Mutations in an antibody Fv against a zinc ribbon protein

Target, a C4-type zinc ribbon domain-containing protein from a Verrucomicrobiota bacterium: MRQIMEKLLALQQLQLRSKALSPADEREVSKLREGVPAPVLGHFDRLIARGKKGVAHVRHGVCAECHIRASTGTLGTLAAGTDIQLCGNCGRYLYLPEDEAPFAKKPQEVPVPAPASKPGRRKKEKTVHAG

Starting Fv: VH: QVQLVQSGAEVKKPGASVKVSCKASGYTFAEYLMSWVRQAPGQGLEWMGVINLLVATQYAQKLQGRVTMTTDTSTSTAYMELRSLRSDDTAVYYCARFSDLILDVWGQGTTVTVSS VL: DIQMTQSPSSLSASVGDRVTITCRASEDIGKDVSWYQQKPGKAPKLLIYAADKLQTGVPSRFSGSGSGTDFTLTISSLQPEDFATYYCQQEGARGTFGQGTKLEIK

Here is the predicted structure of the unmutated complex.
Amino acid sequence: MRQIMEKLLALQQLQLRSKALSPADEREVSKLREGVPAPVLGHFDRLIARGKKGVAHVRHGVCAECHIRASTGTLGTLAAGTDIQLCGNCGRYLYLPEDEAPFAKKPQEVPVPAPASKPGRRKKEKTVHAG
Amino acid sequence: QVQLVQSGAEVKKPGASVKVSCKASGYTFAEYLMSWVRQAPGQGLEWMGVINLLVATQYAQKLQGRVTMTTDTSTSTAYMELRSLRSDDTAVYYCARFSDLILDVWGQGTTVTVSS
Amino acid sequence: DIQMTQSPSSLSASVGDRVTITCRASEDIGKDVSWYQQKPGKAPKLLIYAADKLQTGVPSRFSGSGSGTDFTLTISSLQPEDFATYYCQQEGARGTFGQGTKLEIK
């Protein structure tokens, strides 16, 4: 799903600029469009035709275009990469950059515990502190 | 001519489920999203959710877990199923084509009555 | 979630009057507002989109204005067929509606 959004971002960059696309750019547009399912393209194309961006970045849990916070469910789905999501407010496709995922990044691979600072760590501390 | 034609009125008991259909014609069904909106007697419009073939369905939070929206592109038909019905689910249910962030074409409505 | 608050909840007016209905969004939504007309027993009908753009086939006596949080629907000279309930909606996937304004014959 992330790959589809990246193709839409590339399309958006090409199609929102002035009309003069080079032949190479036109071939790239055609190639990118082949990689996007028609239902997804339909909504995207209509947003572009209204002069709006079709894809918005998510920054700190917020849609960068309309500035409204995305729901927790939407952010979870984006982080998991399992489905295409729309902004619940503005209806643009959402793209969550890997370096901007406030909840997906960096596993809280915490060695947890919190509790661990109790049992497992206690054992280590006990070994060390025994002195 | 773009049209949305919905299934007929339904009478249900509390705890039952209802599935409303919305048949589209006059446009390429797979290229548009479909929204569902309901209206209780004497009340305003309440957004229920939006669906597209490949985009994850979005539901109103209060309905999450009780509603399922699906489509069948071979018949150009959208469906909305509401489960565990309660008396306050009595309403007219509308499908509406989602285009350019607006609801530009509406179905005629389907009256669902939930009576105890 | 964005809340859309309409006022008034109802009003009475005479044919020929200038009528104004307002809608306030709880947050800045730019020009992303649409207006719908609904007559009893009928589906809503889109009148205005993008705050101020008239939908095809809608009479020019209808107009919209506003941006940010405050939006207005105006009927410049009320006609008999304009007695209905009017809704604003935040444009977008969620599409939050205002609670409606019922326009009645005085």

The starting design covered two neighbouring parts of the target. One ran from P37 to K52 and included a helix presenting H43, R46, L47 and R50. The other was the loop from D83 to G91. The heavy chain (HC) touched both, while the light chain (LC) met target K52, G88 and N89. Binder residues carry HC or LC labels, and numbering is sequential along each chain.

All structures and binding effects described here were predicted by computation, not measured. Each mutant was made from, and compared with, the best design up to that point, called the reference.

Mutant 1. HC L101I branched a CDR-H3 side chain closer to the backbone, where leucine had rested against target L47 and K52. No real change in binding was expected, and the reference stayed. The pose shifted and isoleucine lay against target R50, apparently trading one contact patch for an equivalent one.

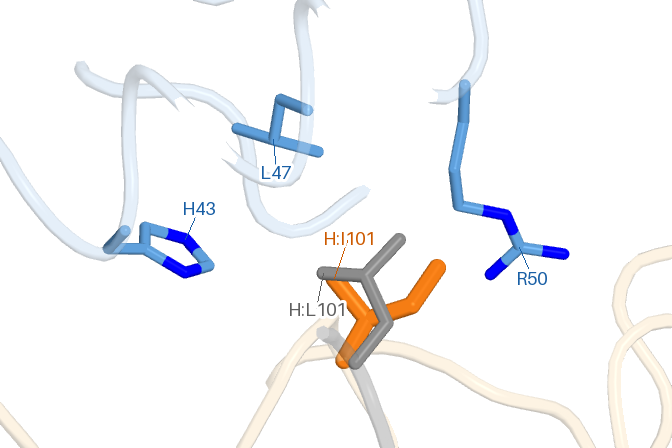
Overlay of HC L101I near target H43, L47 and R50, with the old side chain gray, the new one orange and target residues blue. Dashes in these pictures mark polar contacts in a single prediction; the text counts only contacts that most of the models share.

Mutant 2. HC L101K put a positive charge in place of the same leucine, beside target L47 and K52. This was expected to hurt binding badly and was dropped. No reliable pose emerged, but repulsion from target R50 and K52 was a plausible cause.

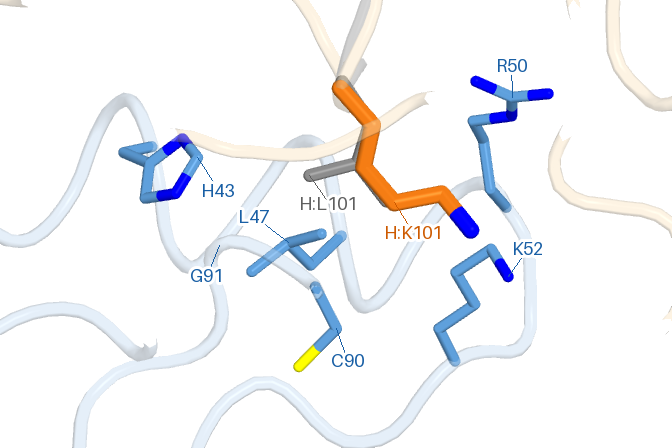
Overlay of HC L101K among target L47, R50, K52 and C90.

Mutant 3. LC A93K lengthened a CDR-L3 residue whose alanine sat against target G88. The mutation was expected to hurt greatly, so alanine stayed. The complex could not be modelled with confidence; a long, charged side chain may not have fitted so close to the target loop.

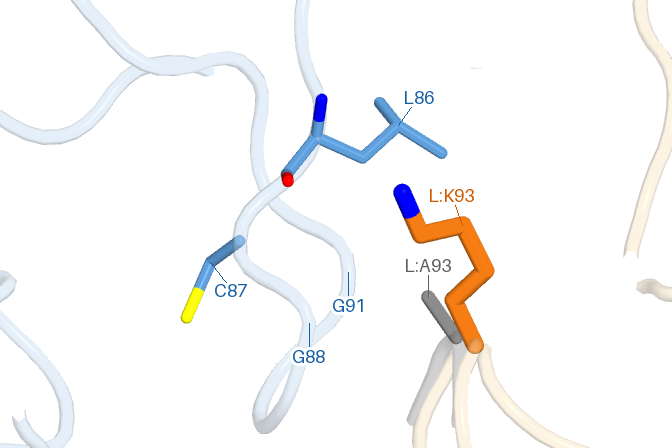
Overlay of LC A93K beside target L86, C87, G88 and G91.

Mutant 4. HC V55L enlarged a CDR-H2 residue that contacted target I84 and L86. It was expected neither to help nor to hurt and was not kept. In a shifted pose, leucine only grazed target D83 and Q85, and HC A56 lost both its contact with target D83 and its backbone hydrogen bond to target I84. A new backbone bond between LC A93 and target N89 may have compensated.

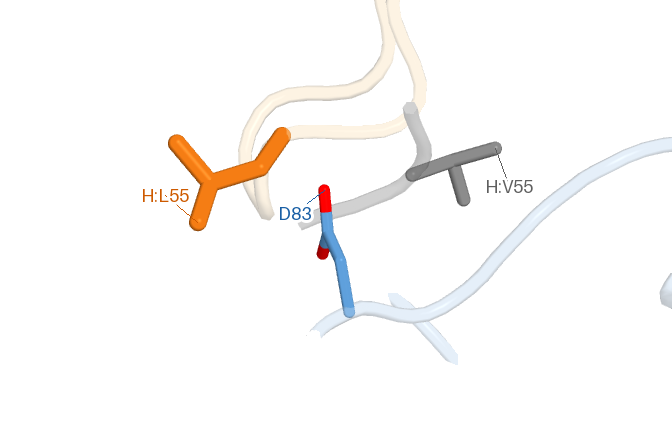
Overlay of HC V55L next to target D83.

Mutant 5. HC Y32D replaced the CDR-H1 tyrosine lying against target R46 with a small acid. A large loss of binding was expected, and tyrosine was retained. With no trustworthy pose, the cause could only be inferred: an opposite charge seemed a poor substitute for a broad ring against the arginine.

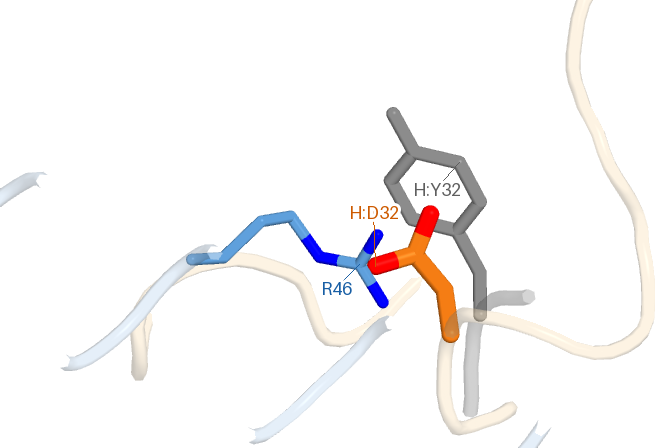
Overlay of HC Y32D at target R46.

Mutant 6. HC Y32I tried an aliphatic side chain in place of the ring on target R46. It too was expected to hurt severely and was discarded. Again no dependable pose was found. Hydrophobicity alone appeared insufficient, perhaps because an aromatic face can stack with arginine's flat, charged end and isoleucine cannot.

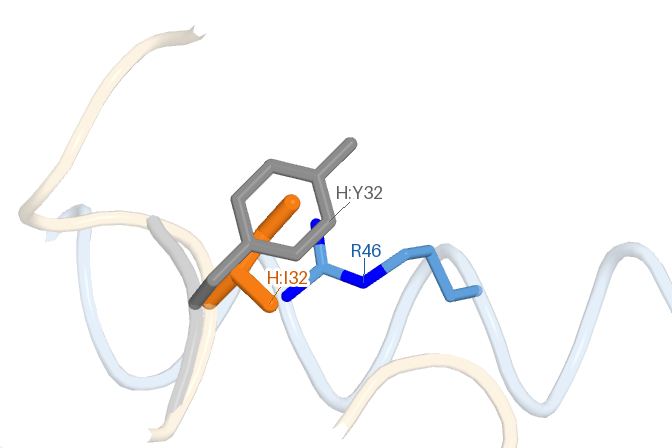
Overlay of HC Y32I at target R46.

Mutant 7. HC D100S removed a charge from CDR-H3, where aspartate touched target R46 and R50 and hydrogen-bonded to R50 through its backbone. This was expected to help greatly and became the reference. Serine kept the backbone bond and the R50 contact. As the pose shifted, LC A93 gained a backbone bond with target N89, and HC Q58 stopped resting on target L86. Aspartate had formed no salt bridge with either arginine, so a smaller, neutral residue may have been easier to bury.

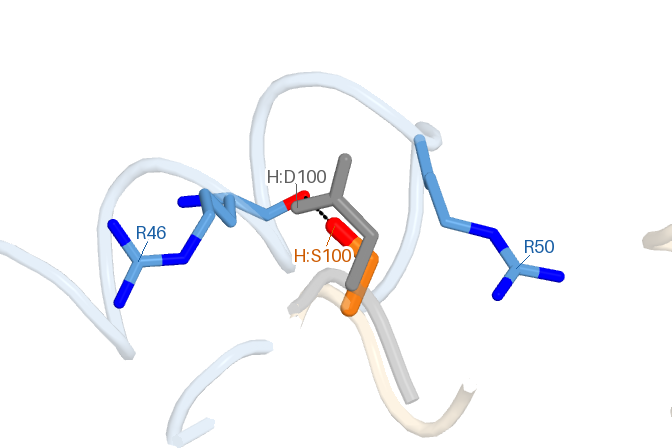
Overlay of HC D100S with target R46 and R50.

Mutant 8. HC Y32W offered a larger ring in place of the tyrosine on target R46. Binding was expected to stay about level, so the reference held. Tryptophan also lay on R46, while HC E31 picked up target A38 and HC S100 reached R46. Together with the aspartate and isoleucine results, this suggested that the position needed an aromatic ring, with nothing gained from extra size.

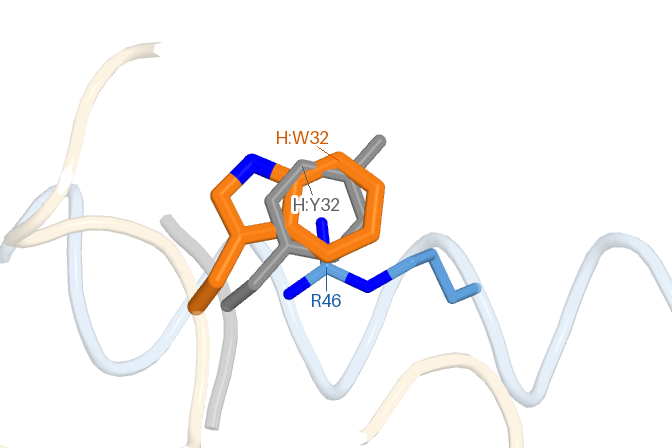
HC Y32W against target R46.

Mutant 9. HC L101N put a neutral amide in place of the leucine, which now touched target L47, K52 and G91. The change was expected to help and was carried forward with HC D100S. Asparagine hydrogen-bonded to the backbone of target C90. HC S100 gained contact with target R46, HC I102 met target R50, and LC Q90 bonded to the backbone of target N89, although LC A93 lost its bond to that residue. Satisfying the loop's polar backbone probably outweighed the lost hydrophobic contact.

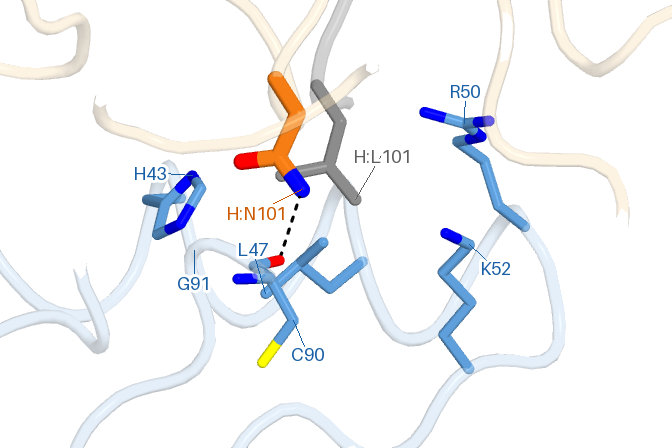
HC L101N among target L47, K52, C90 and G91.

Mutant 10. HC S100H introduced a ring where serine now touched target R46 and L47 and held the backbone bond to R50. Histidine was expected to hurt, and serine stayed. The ring contacted all three residues and the bond survived, but the pose moved and HC I102 came off target R50. Like aspartate, histidine may have been too bulky for this spot against the helix.

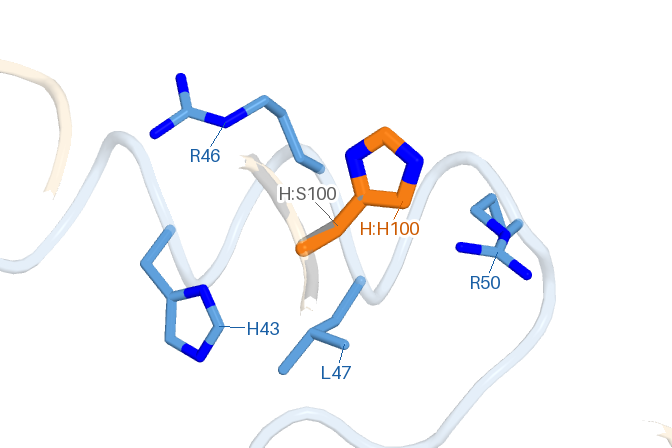
Overlay of HC S100H near target R46, L47 and R50.

Mutant 11. LC K31N neutralized a CDR-L1 lysine that had no persistent contact with the target. Little effect was expected, and the mutation was left out. Asparagine made no lasting contact either, which probably explained the indifference.

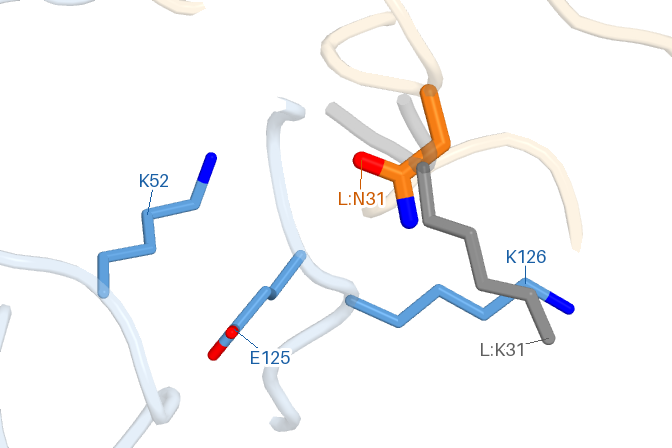
LC K31N with target K52, E125 and K126.

Mutant 12. HC N52Q added one methylene to a CDR-H2 amide that only brushed target P39. It was expected to help, and it joined HC D100S/L101N in the reference. Glutamine hydrogen-bonded to the backbone of target P39 and to target Y93, and the shifted pose restored the backbone bond between LC A93 and target N89. Three nonpolar contacts went: HC L54 with target V40, HC V55 with target L86, and HC F98 with target H43. The extra reach likely brought the amide to partners worth more than those losses.

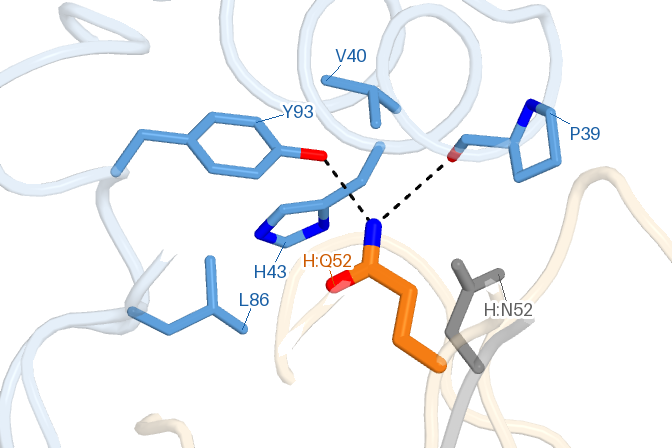
HC N52Q among target P39, V40, H43 and Y93.

Mutant 13. HC A30L enlarged a CDR-H1 alanine that made only glancing contact with target P39. The expected effect was negligible, so alanine remained. Leucine did settle against target A38 and P39, but added surface at this apparent rim of the site seemed to count for little.

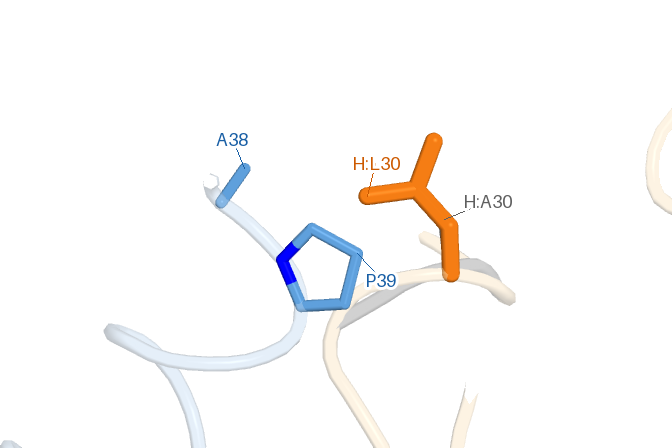
HC A30L beside target A38 and P39.

Mutant 14. HC N101T substituted a hydroxyl-bearing residue for the asparagine bonded to the backbone of target C90. Binding was expected to be much the same, and asparagine was kept. Threonine instead hydrogen-bonded to target R50 and touched target K52. HC S100 exchanged its backbone bond and packing with R50 for another hydrogen bond to it, HC V55 regained target L86, and LC A93 left target G88. A small, neutral polar residue seemed to suit position 101, with more than one partner available.

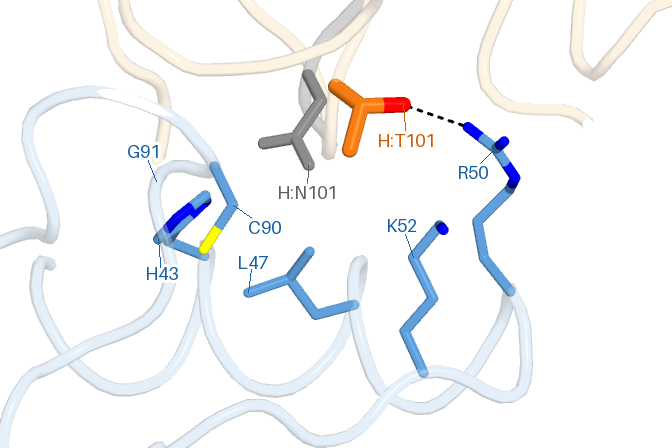
HC N101T among target R50, K52 and C90.

Mutant 15. HC L33I swapped the CDR-H1 leucine on target H43 for its isomer. Neither help nor harm was expected, and the reference was unchanged. Isoleucine preserved the H43 contact and HC E31 gained one with target A38, suggesting that either aliphatic shape could cover the histidine.

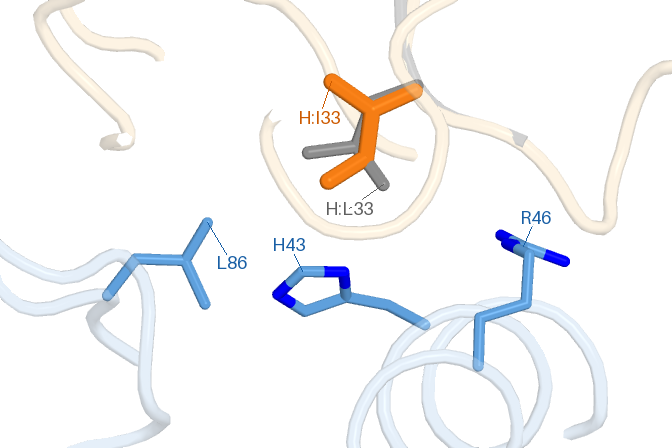
HC L33I near target H43, R46 and L86.

Mutant 16. LC D28P placed proline in CDR-L1 at an aspartate with no stable target contact. It was expected to make essentially no difference and was not adopted. Proline also stayed clear of the target, so the lost charge and stiffer backbone presumably mattered little.

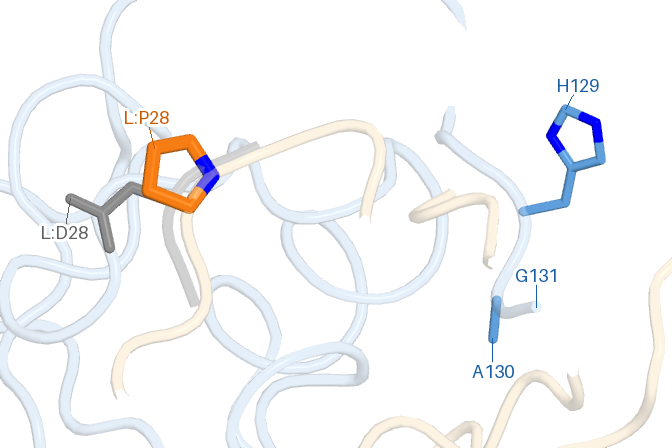
LC D28P with target H129, A130 and G131.

Mutant 17. LC G92V added a branched side chain to a CDR-L3 glycine that lightly touched target G88, N89 and C90. Valine was expected to hurt, and glycine was retained. It pressed against target N89 and C90, and HC V55 gained target Q85 and L86. However, LC Q90 lost its hydrogen bond to target N89, while LC A93 lost its contact and LC R94 its backbone bond with target G88. The added bulk, or the loss of glycine's flexibility, probably spoiled the close fit between the loops.

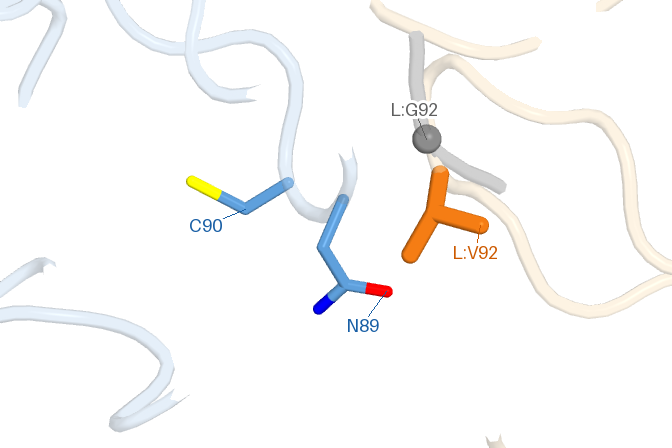
LC G92V against target N89 and C90.

The best design was mutant 12, carrying HC N52Q/D100S/L101N. Its interface was modelled with confidence, and it was predicted to bind far better than the starting Fv.

Best design: VH: QVQLVQSGAEVKKPGASVKVSCKASGYTFAEYLMSWVRQAPGQGLEWMGVIQLLVATQYAQKLQGRVTMTTDTSTSTAYMELRSLRSDDTAVYYCARFSSNILDVWGQGTTVTVSS VL: DIQMTQSPSSLSASVGDRVTITCRASEDIGKDVSWYQQKPGKAPKLLIYAADKLQTGVPSRFSGSGSGTDFTLTISSLQPEDFATYYCQQEGARGTFGQGTKLEIK

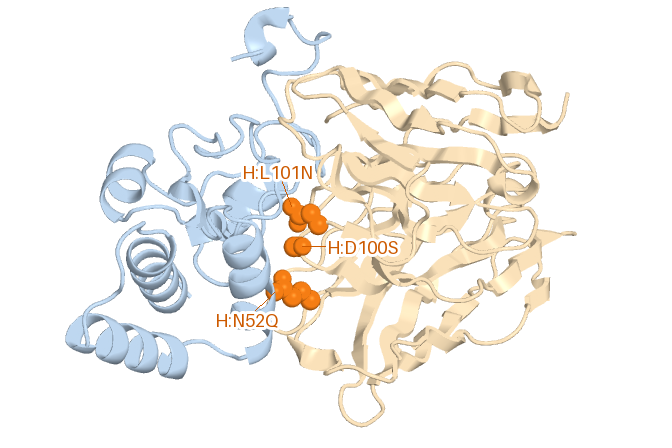
The whole final complex, with the target pale blue, the binder pale orange and the side chains that differ from the start as orange spheres.

Along the target helix, the predictions favored an aromatic ring at HC 32 against R46, leucine or isoleucine at HC 33 over H43, and a small, neutral serine at HC 100 beside R50. At HC 52 they favored glutamine, long enough to bridge the target's P39 backbone and Y93. The best model also held salt bridges from LC E91 to target R50 and LC D32 to target K52, though neither binder residue was varied.

The target loop was held largely through its backbone: I84 by HC A56, L86 by HC Q58, G88 by LC R94, N89 by LC A93, and C90 by HC N101. Here the predictions favored a neutral polar residue at HC 101, asparagine or threonine, and the small LC G92 and A93 that let CDR-L3 lie close. They argued against lysine at HC 101 or LC 93, added bulk at HC 100 or LC 92, and loss of the ring at HC 32. Well-placed hydrogen bonds and a close fit appeared to matter more than extra hydrophobic surface.